Biochemist: The target is SpoIIID, a transcriptional regulator of sporulation from Clostridia.

Target sequence: MKGLPEERTIRLAQYMIEQKATVRQTAARFGISKSTVHKDITTRLQKLNTELYERVQTVLQVNKRERHIRGGRATQAKYRAEAAQRRGEK

Starting minibinder: SPPSPEELEELGDELKELYDELYQLAKDELIYDAIDEIAEYFNENDVGIREQVRVLRRLIRIMQ

Predicted starting complex, target first:
């Protein structure tokens, strides 16, 4: 179907660029699987529009860096707070 | 036996380092998202901190 998957791919790319969205957020927004989004924005998008492909890849690299900082620190803070609570209960 | 406050802090610090390493090893967005989902699973199911450390250590070995 020449229109639907290519049109979807462009819409996914535009959404991701505009919203700085992750693959998971994009999949949820469009009601499709994360694997479908990933295939669209890697393989299909690269063939369809190299400029949009490059911009989406930039968004993914920024999101990767931000997750790296966020995930580890949130977990550490959680267990430091738990430790403080247990000290107070004793 | 539940972990002491000192063990909680030590293992919490180790979890931070393990997550930092996992995210650095992740090669694409699908793997990155899977790490997020594992963290959410641990929290939603109250998985003990020692088990979390064991699981993440194993994942790092697999991904290397």
């Amino acid at each position: 179907m020449k229109g639907l998957p290519e049109e979807r791919t462009i819409r996914l790319a535009q959404y991701m660029i505009e919203q700085k969205a992750t693959v998971r957020q994009t999949a949820a927004r469009f009601g499709i699987s994360k694997s479908t989004v990933h295939k669209d924005i890697t393989t299909r998008l690269q063939k369809l529009n190299t400029e949009l492909y490059e911009r989406v890849q930039t968004v993914l690299q920024v999101n990767k860096r931000e997750r790296h900082i966020r995930g580890g620190r949130a977990t550490q803070a959680k267990y430091r707070a738990e430790a403080a609570q247990r000290r107070g209960e004793k | 036996s539940p972990p002491s406050p000192e063990e909680l802090e030590e293992l919490g610090d180790e979890l931070k380092e393990l997550y930092d390493e996992l995210y650095q090893l992740a090669k694409d967005e699908l793997i990155y998202d899977a790490i997020d989902e594992i963290a959410e699973y641990f929290n939603e199911n109250d998985v003990g901190i020692r088990e979390q450390v064991r699981v993440l250590r194993r994942l790092i070995r697999i991904m290397q």

Where does the binder sit?

Structural biologist: Along a mostly helical, positively charged surface. Binder helix 1 follows the target from H68 to R87, while helix 2 faces target R24, K34, K64 and R67. All the structures and binding outcomes here come from computation, and none is measured.

Biochemist: True or false: P to L at position 5, L to P at position 30 and E to Y at position 40 would cost the binder some binding.

Structural biologist: True, the predicted loss is large. Binder P5 rests on target A83 and R87, L30 on target K34 and H38, and E40 pairs with target R24. The variant has no reliable placement, though proline plausibly disturbs helix 2.

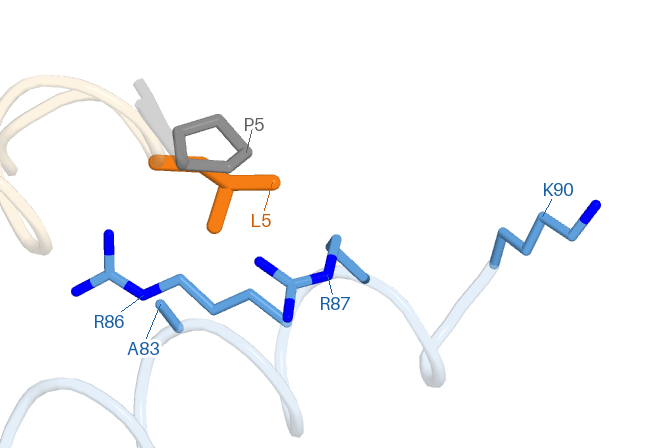
P to L at position 5 near target A83 and R87, with the old side chain gray, the new orange and target residues blue. Dashes in these pictures mark polar contacts in a single prediction; the text goes by what most predictions agree on, which may be fewer bonds.

Biochemist: Do D to G at position 20 and I to P at position 49 undermine what the running best does well?

Structural biologist: No, predicted binding keeps pace. Glycine gives up most of binder D20's contact with target H68, which appears dispensable, and proline preserves the nonpolar contact with target Y79. Neither replacement is kept.

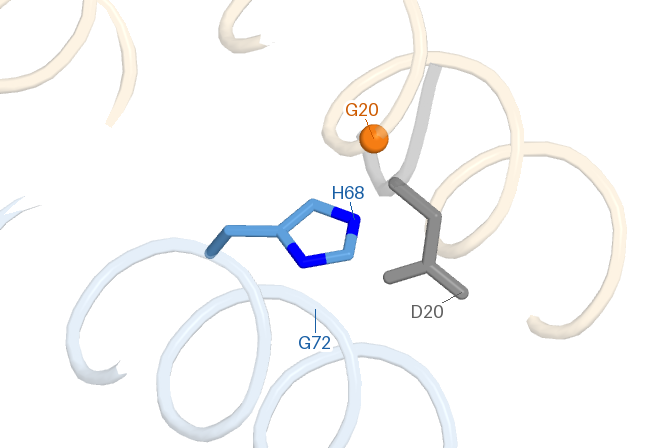
D to G at position 20, near target H68 and G72.

Biochemist: Can a variant with D to R at position 20, D to E at position 28 and L to E at position 30 out-bind the running best?

Structural biologist: No, it is predicted to fall far short. Binder D28 only grazes target H38, so I suspect the loss of leucine's packing, or arginine facing a positive surface. The new contacts are too uncertain to tell.

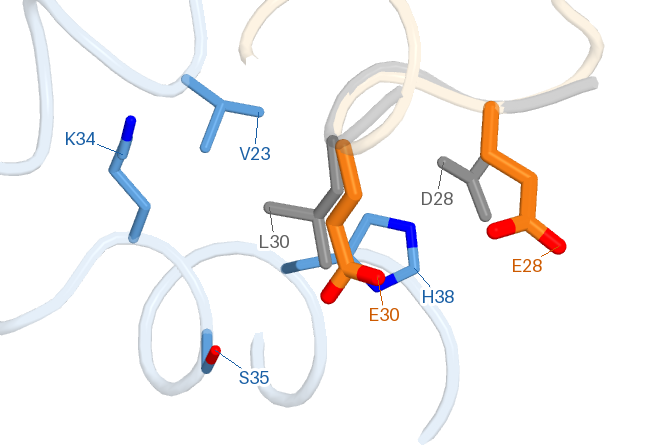
L to E at position 30 and D to E at position 28, overlaid on the earlier pose near target K34 and H38.

Biochemist: True or false: G to W at position 12 and Y to H at position 23 would cost binding.

Structural biologist: True, predicted binding drops sharply, with no dependable pose. Binder G12 lies close to target Q76 and Y79, where tryptophan may not fit. Histidine may also weaken binder Y23's packing against target H68.

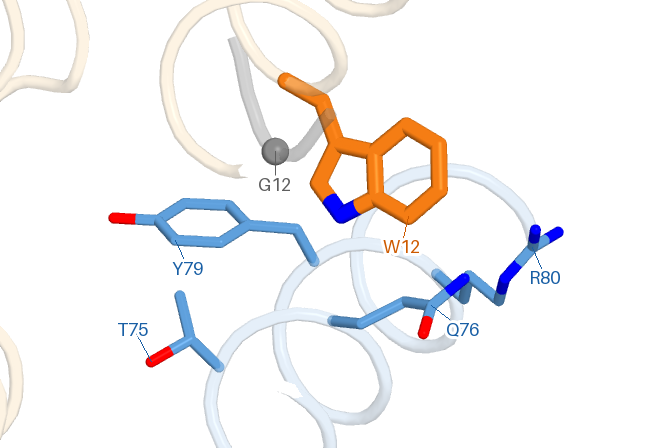
G to W at position 12, near target Q76 and Y79.

Biochemist: Do P to E at position 5, D to Q at position 28, D to L at position 36 and Q to S at position 52 undermine the running best?

Structural biologist: Yes, predicted binding is weaker. Leucine cannot reproduce binder D36's salt bridge to target R67, but with several replacements and an unresolved pose, that is only a candidate cause.

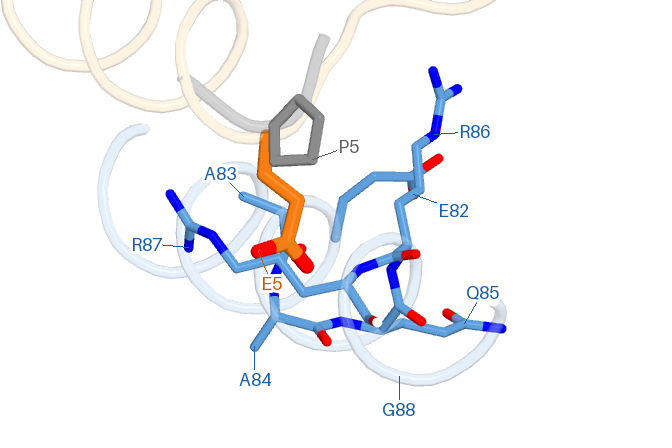
P to E at position 5, overlaid on the earlier pose near target A83 and R87.

Biochemist: Can Y to T at position 19 with Q to V at position 52 beat the running best?

Structural biologist: No, modelled binding falls far short. Binder Y19 leans on target T75, and Q52 hydrogen-bonds to target Y79. No trustworthy arrangement emerges for the variant, but the smaller threonine may leave a packing gap.

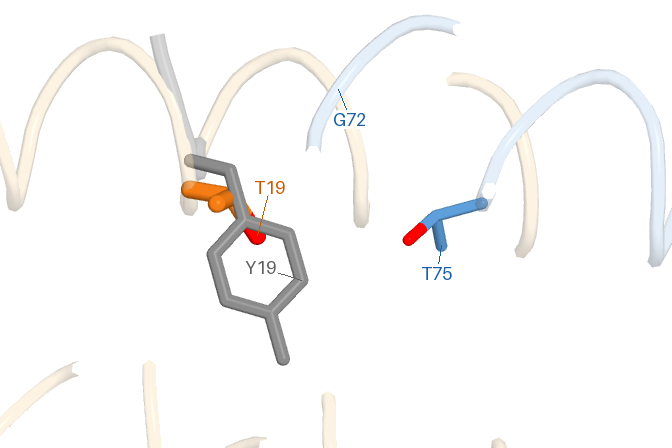
Y to T at position 19, near target G72 and T75.

Biochemist: True or false: P to L at position 5 and Q to M at position 52 would cost binding.

Structural biologist: True, some predicted binding is lost, and the new contacts are unclear. Proline often suits the start of a helix, so binder P5 may help seat helix 1 against target A83 and R87, though its effect is not isolated.

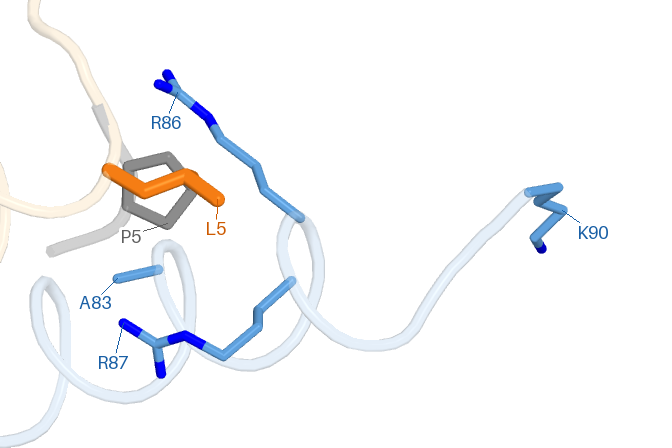
P to L at position 5, near target A83, R86 and R87.

Biochemist: Do E to D at position 6, K to Y at position 16, D to G at position 20 and Y to D at position 32 undermine the running best?

Structural biologist: No, they build on its predicted binding, and this becomes the running best. Binder Y16 keeps lysine's contacts with target G72 and Q76 and adds H68 and R73. Binder D32 trades a hydrogen bond to target K64's backbone for salt bridges with K64 and R67. Binder D6 still pairs with target R87, while G20 just brushes target H68. Broader packing and better charge matching probably both help.

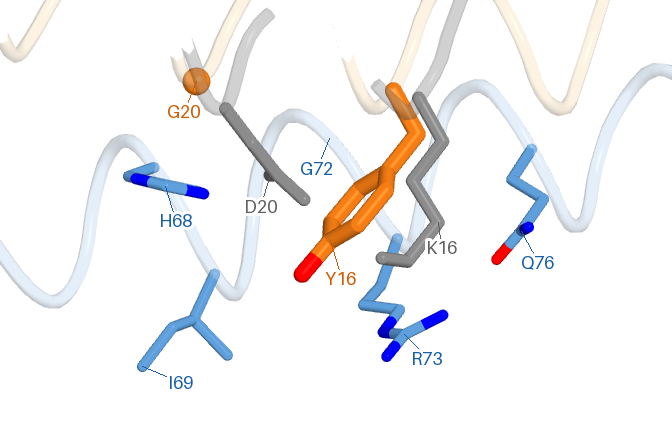
K to Y at position 16 and D to G at position 20, near target H68, G72 and R73.

Biochemist: Can a variant with E to R at position 9, E to K at position 29, D to L at position 32 and N to S at position 43 out-bind that?

Structural biologist: No, it falls far short in the prediction, without a credible pose. The replaced acids pair with target R87, R67 and K64, so removing or reversing their charges probably hurts. Binder N43's hydrogen bond to target K78 is also at risk.

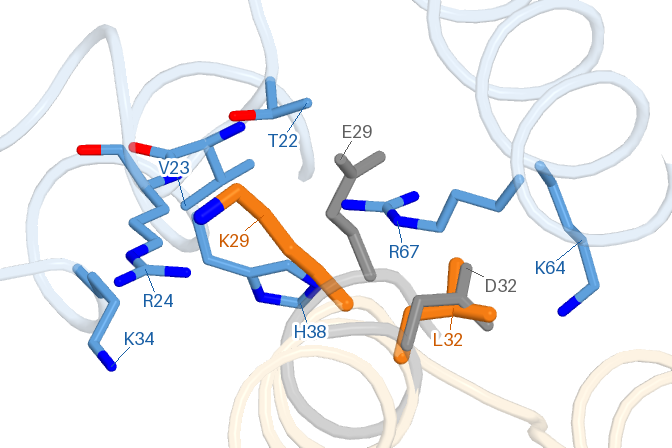
E to K at position 29 and D to L at position 32, overlaid on the earlier pose near target K64 and R67.

Biochemist: True or false: D to E at position 36 and E to L at position 40 would cost binding.

Structural biologist: False, the predicted gain is large, and both carry forward. Binder E36 keeps the salt bridge to target R67, although binder D32 loses its own. Binder L40 makes no lasting target contact, but E37 takes over pairing with target R24, and binder Y23 gains packing against target K64. Glutamate's longer reach and greater helix preference may help, but the contacts don't fully explain so large a gain.

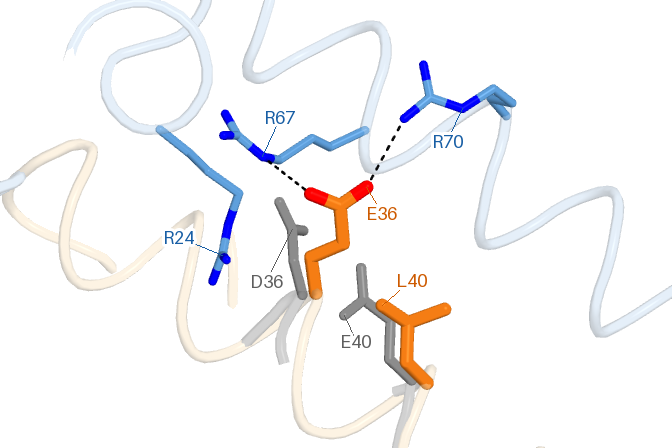
D to E at position 36 and E to L at position 40, near target R24, R67 and R70.

Biochemist: Do D to E at position 13, L to A at position 15, Y to N at position 19 and D to N at position 32 undermine the running best?

Structural biologist: Yes, predicted binding suffers badly. Binder A15 loses leucine's packing on target T75 and Y79, and N32 loses the salt bridge to target K64. Those losses seem to dominate, even though binder E13 still holds target Q76 and R80, and binder N19 gains a hydrogen bond to target H68.

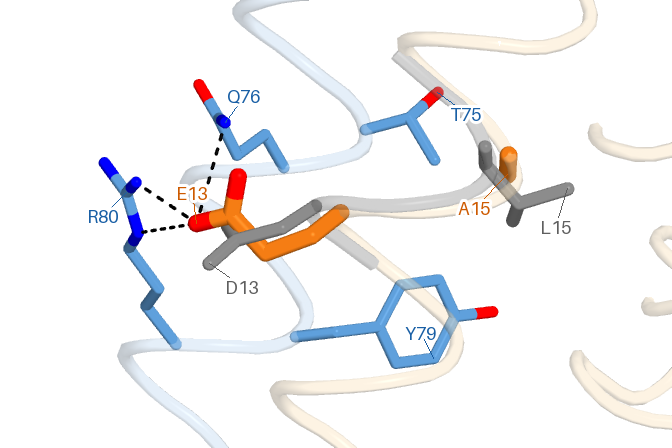
D to E at position 13 and L to A at position 15, near target T75, Q76, Y79 and R80.

Biochemist: Can Y to E at position 19 with E to Q at position 29 beat the running best?

Structural biologist: No, computed binding is far weaker and the placement uncertain. Binder E29 nestles against target T22, V23 and L60 while pairing with R67, and glutamine lacks its charge. Binder Y19 now hardly reaches the target, though it might support the binder's fold.

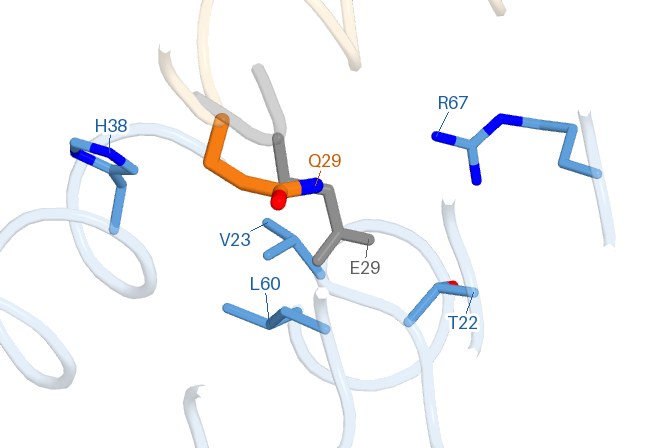
E to Q at position 29, near target V23, L60 and R67.

Biochemist: True or false: L to I at position 8, I to P at position 49 and Q to S at position 52 would cost binding.

Structural biologist: False, the variant gains predicted binding and becomes the running best. Binder I8 retains contact with target E82, A83 and R86 and adds Y79, which binder P49 also touches. Isoleucine's branching may fit better there. Binder S52 gives up the hydrogen bond to target Y79, so that bond appears unnecessary.

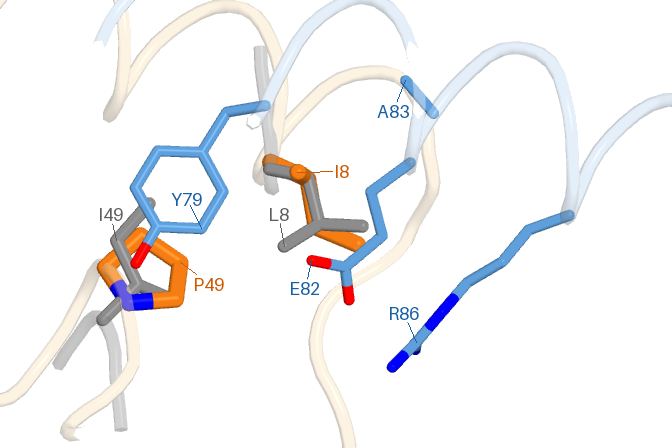
L to I at position 8 and I to P at position 49, near target Y79, E82 and A83.

Biochemist: Do P to R at position 2, Y to F at position 16, L to Y at position 30 and E to R at position 36 undermine it?

Structural biologist: Yes, the predicted loss is severe. Binder R2 approaches target R86, and binder R36 faces target R67 in place of salt bridges to R67 and R70, suggesting repulsion. Binder Y30 loses the packing on target K34 and H38, while F16 exchanges target H68 for Q76.

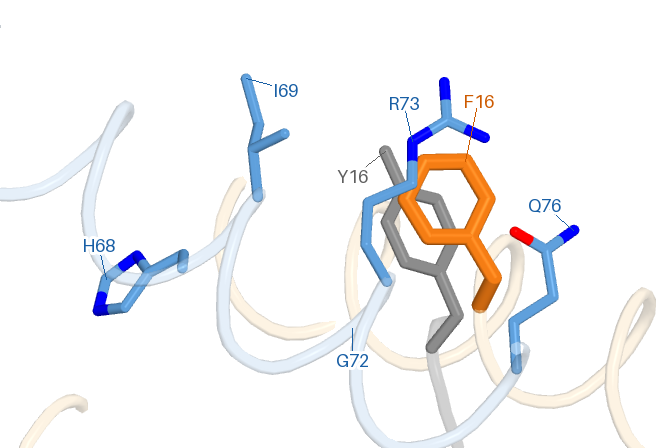
Y to F at position 16, near target H68, G72, R73 and Q76.

Biochemist: Can a variant with K to D at position 27, D to S at position 28 and N to R at position 43 out-bind the running best?

Structural biologist: No, it roughly ties in predicted binding and is not kept. Binder position 27 has no stable contact either way, and S28 still meets target H38. Binder R43 loses the hydrogen bond to target K78, apparently at little cost.

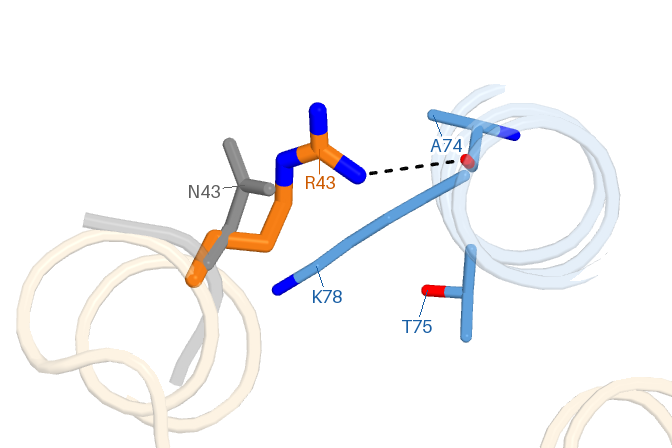
N to R at position 43, near target A74, T75 and K78.

Biochemist: True or false: D to E at position 6, I to L at position 8, E to D at position 36 and L to E at position 40 would cost binding.

Structural biologist: True, restoring these starting residues lowers predicted binding. Binder L8 loses target Y79, and D36 keeps target R67 but loses R70. Binder E6 still pairs with target R87, and E40 regains target R24, which seemingly cannot compensate.

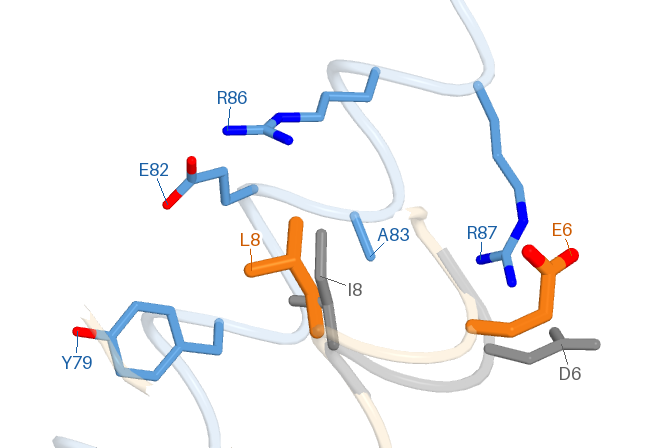
I to L at position 8 and D to E at position 6, near target Y79, R86 and R87.

Biochemist: Which design comes out best overall?

Structural biologist: The one carrying D6, I8, Y16, G20, D32, E36, L40, P49 and S52. It is predicted to bind far better than the start, with a confidently modelled interface.

Final sequence: SPPSPDEIEELGDELYELYGELYQLAKDELIDDAIEEIALYFNENDVGPRESVRVLRRLIRIMQ

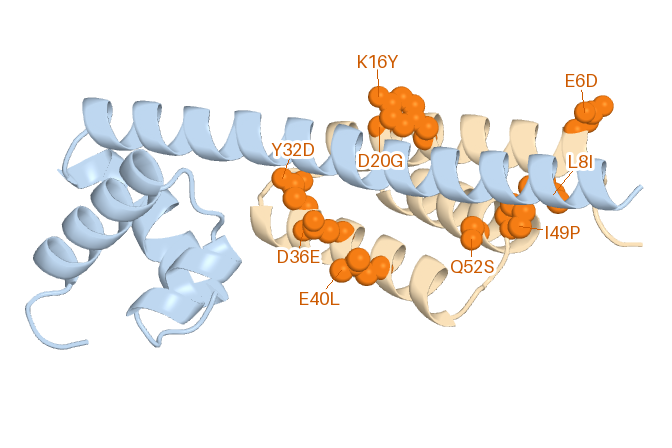
The final complex, with the target pale blue, the binder pale orange and side chains that differ from the start as orange spheres.

Biochemist: So what does this target want from a binder?

Structural biologist: The predictions favor acids facing its positive charges. In helix 1, binder D6 and E9 meet target R87, and D13 meets target R80. In helix 2, binder E29, D32 and E36 engage the target's K64, R67 and R70 cluster, while D33 and E37 cover the target's R24 and K34 patch.

They also favor nonpolar packing from binder P5, I8, L15 and P49 along the target's T75 to R87 stretch, aromatic rings at binder positions 16 and 23 around target H68, and leucine at position 30 against target K34 and H38. Binder positions 40 and 52 need no direct contact.

Because the replacements come in groups, individual roles remain inferences. Still, the predictions argue against positive charges beside the target's arginines, neutralizing binder positions 29 or 32, adding bulk at 12, shrinking 15 or 19, and replacing P5 or L30.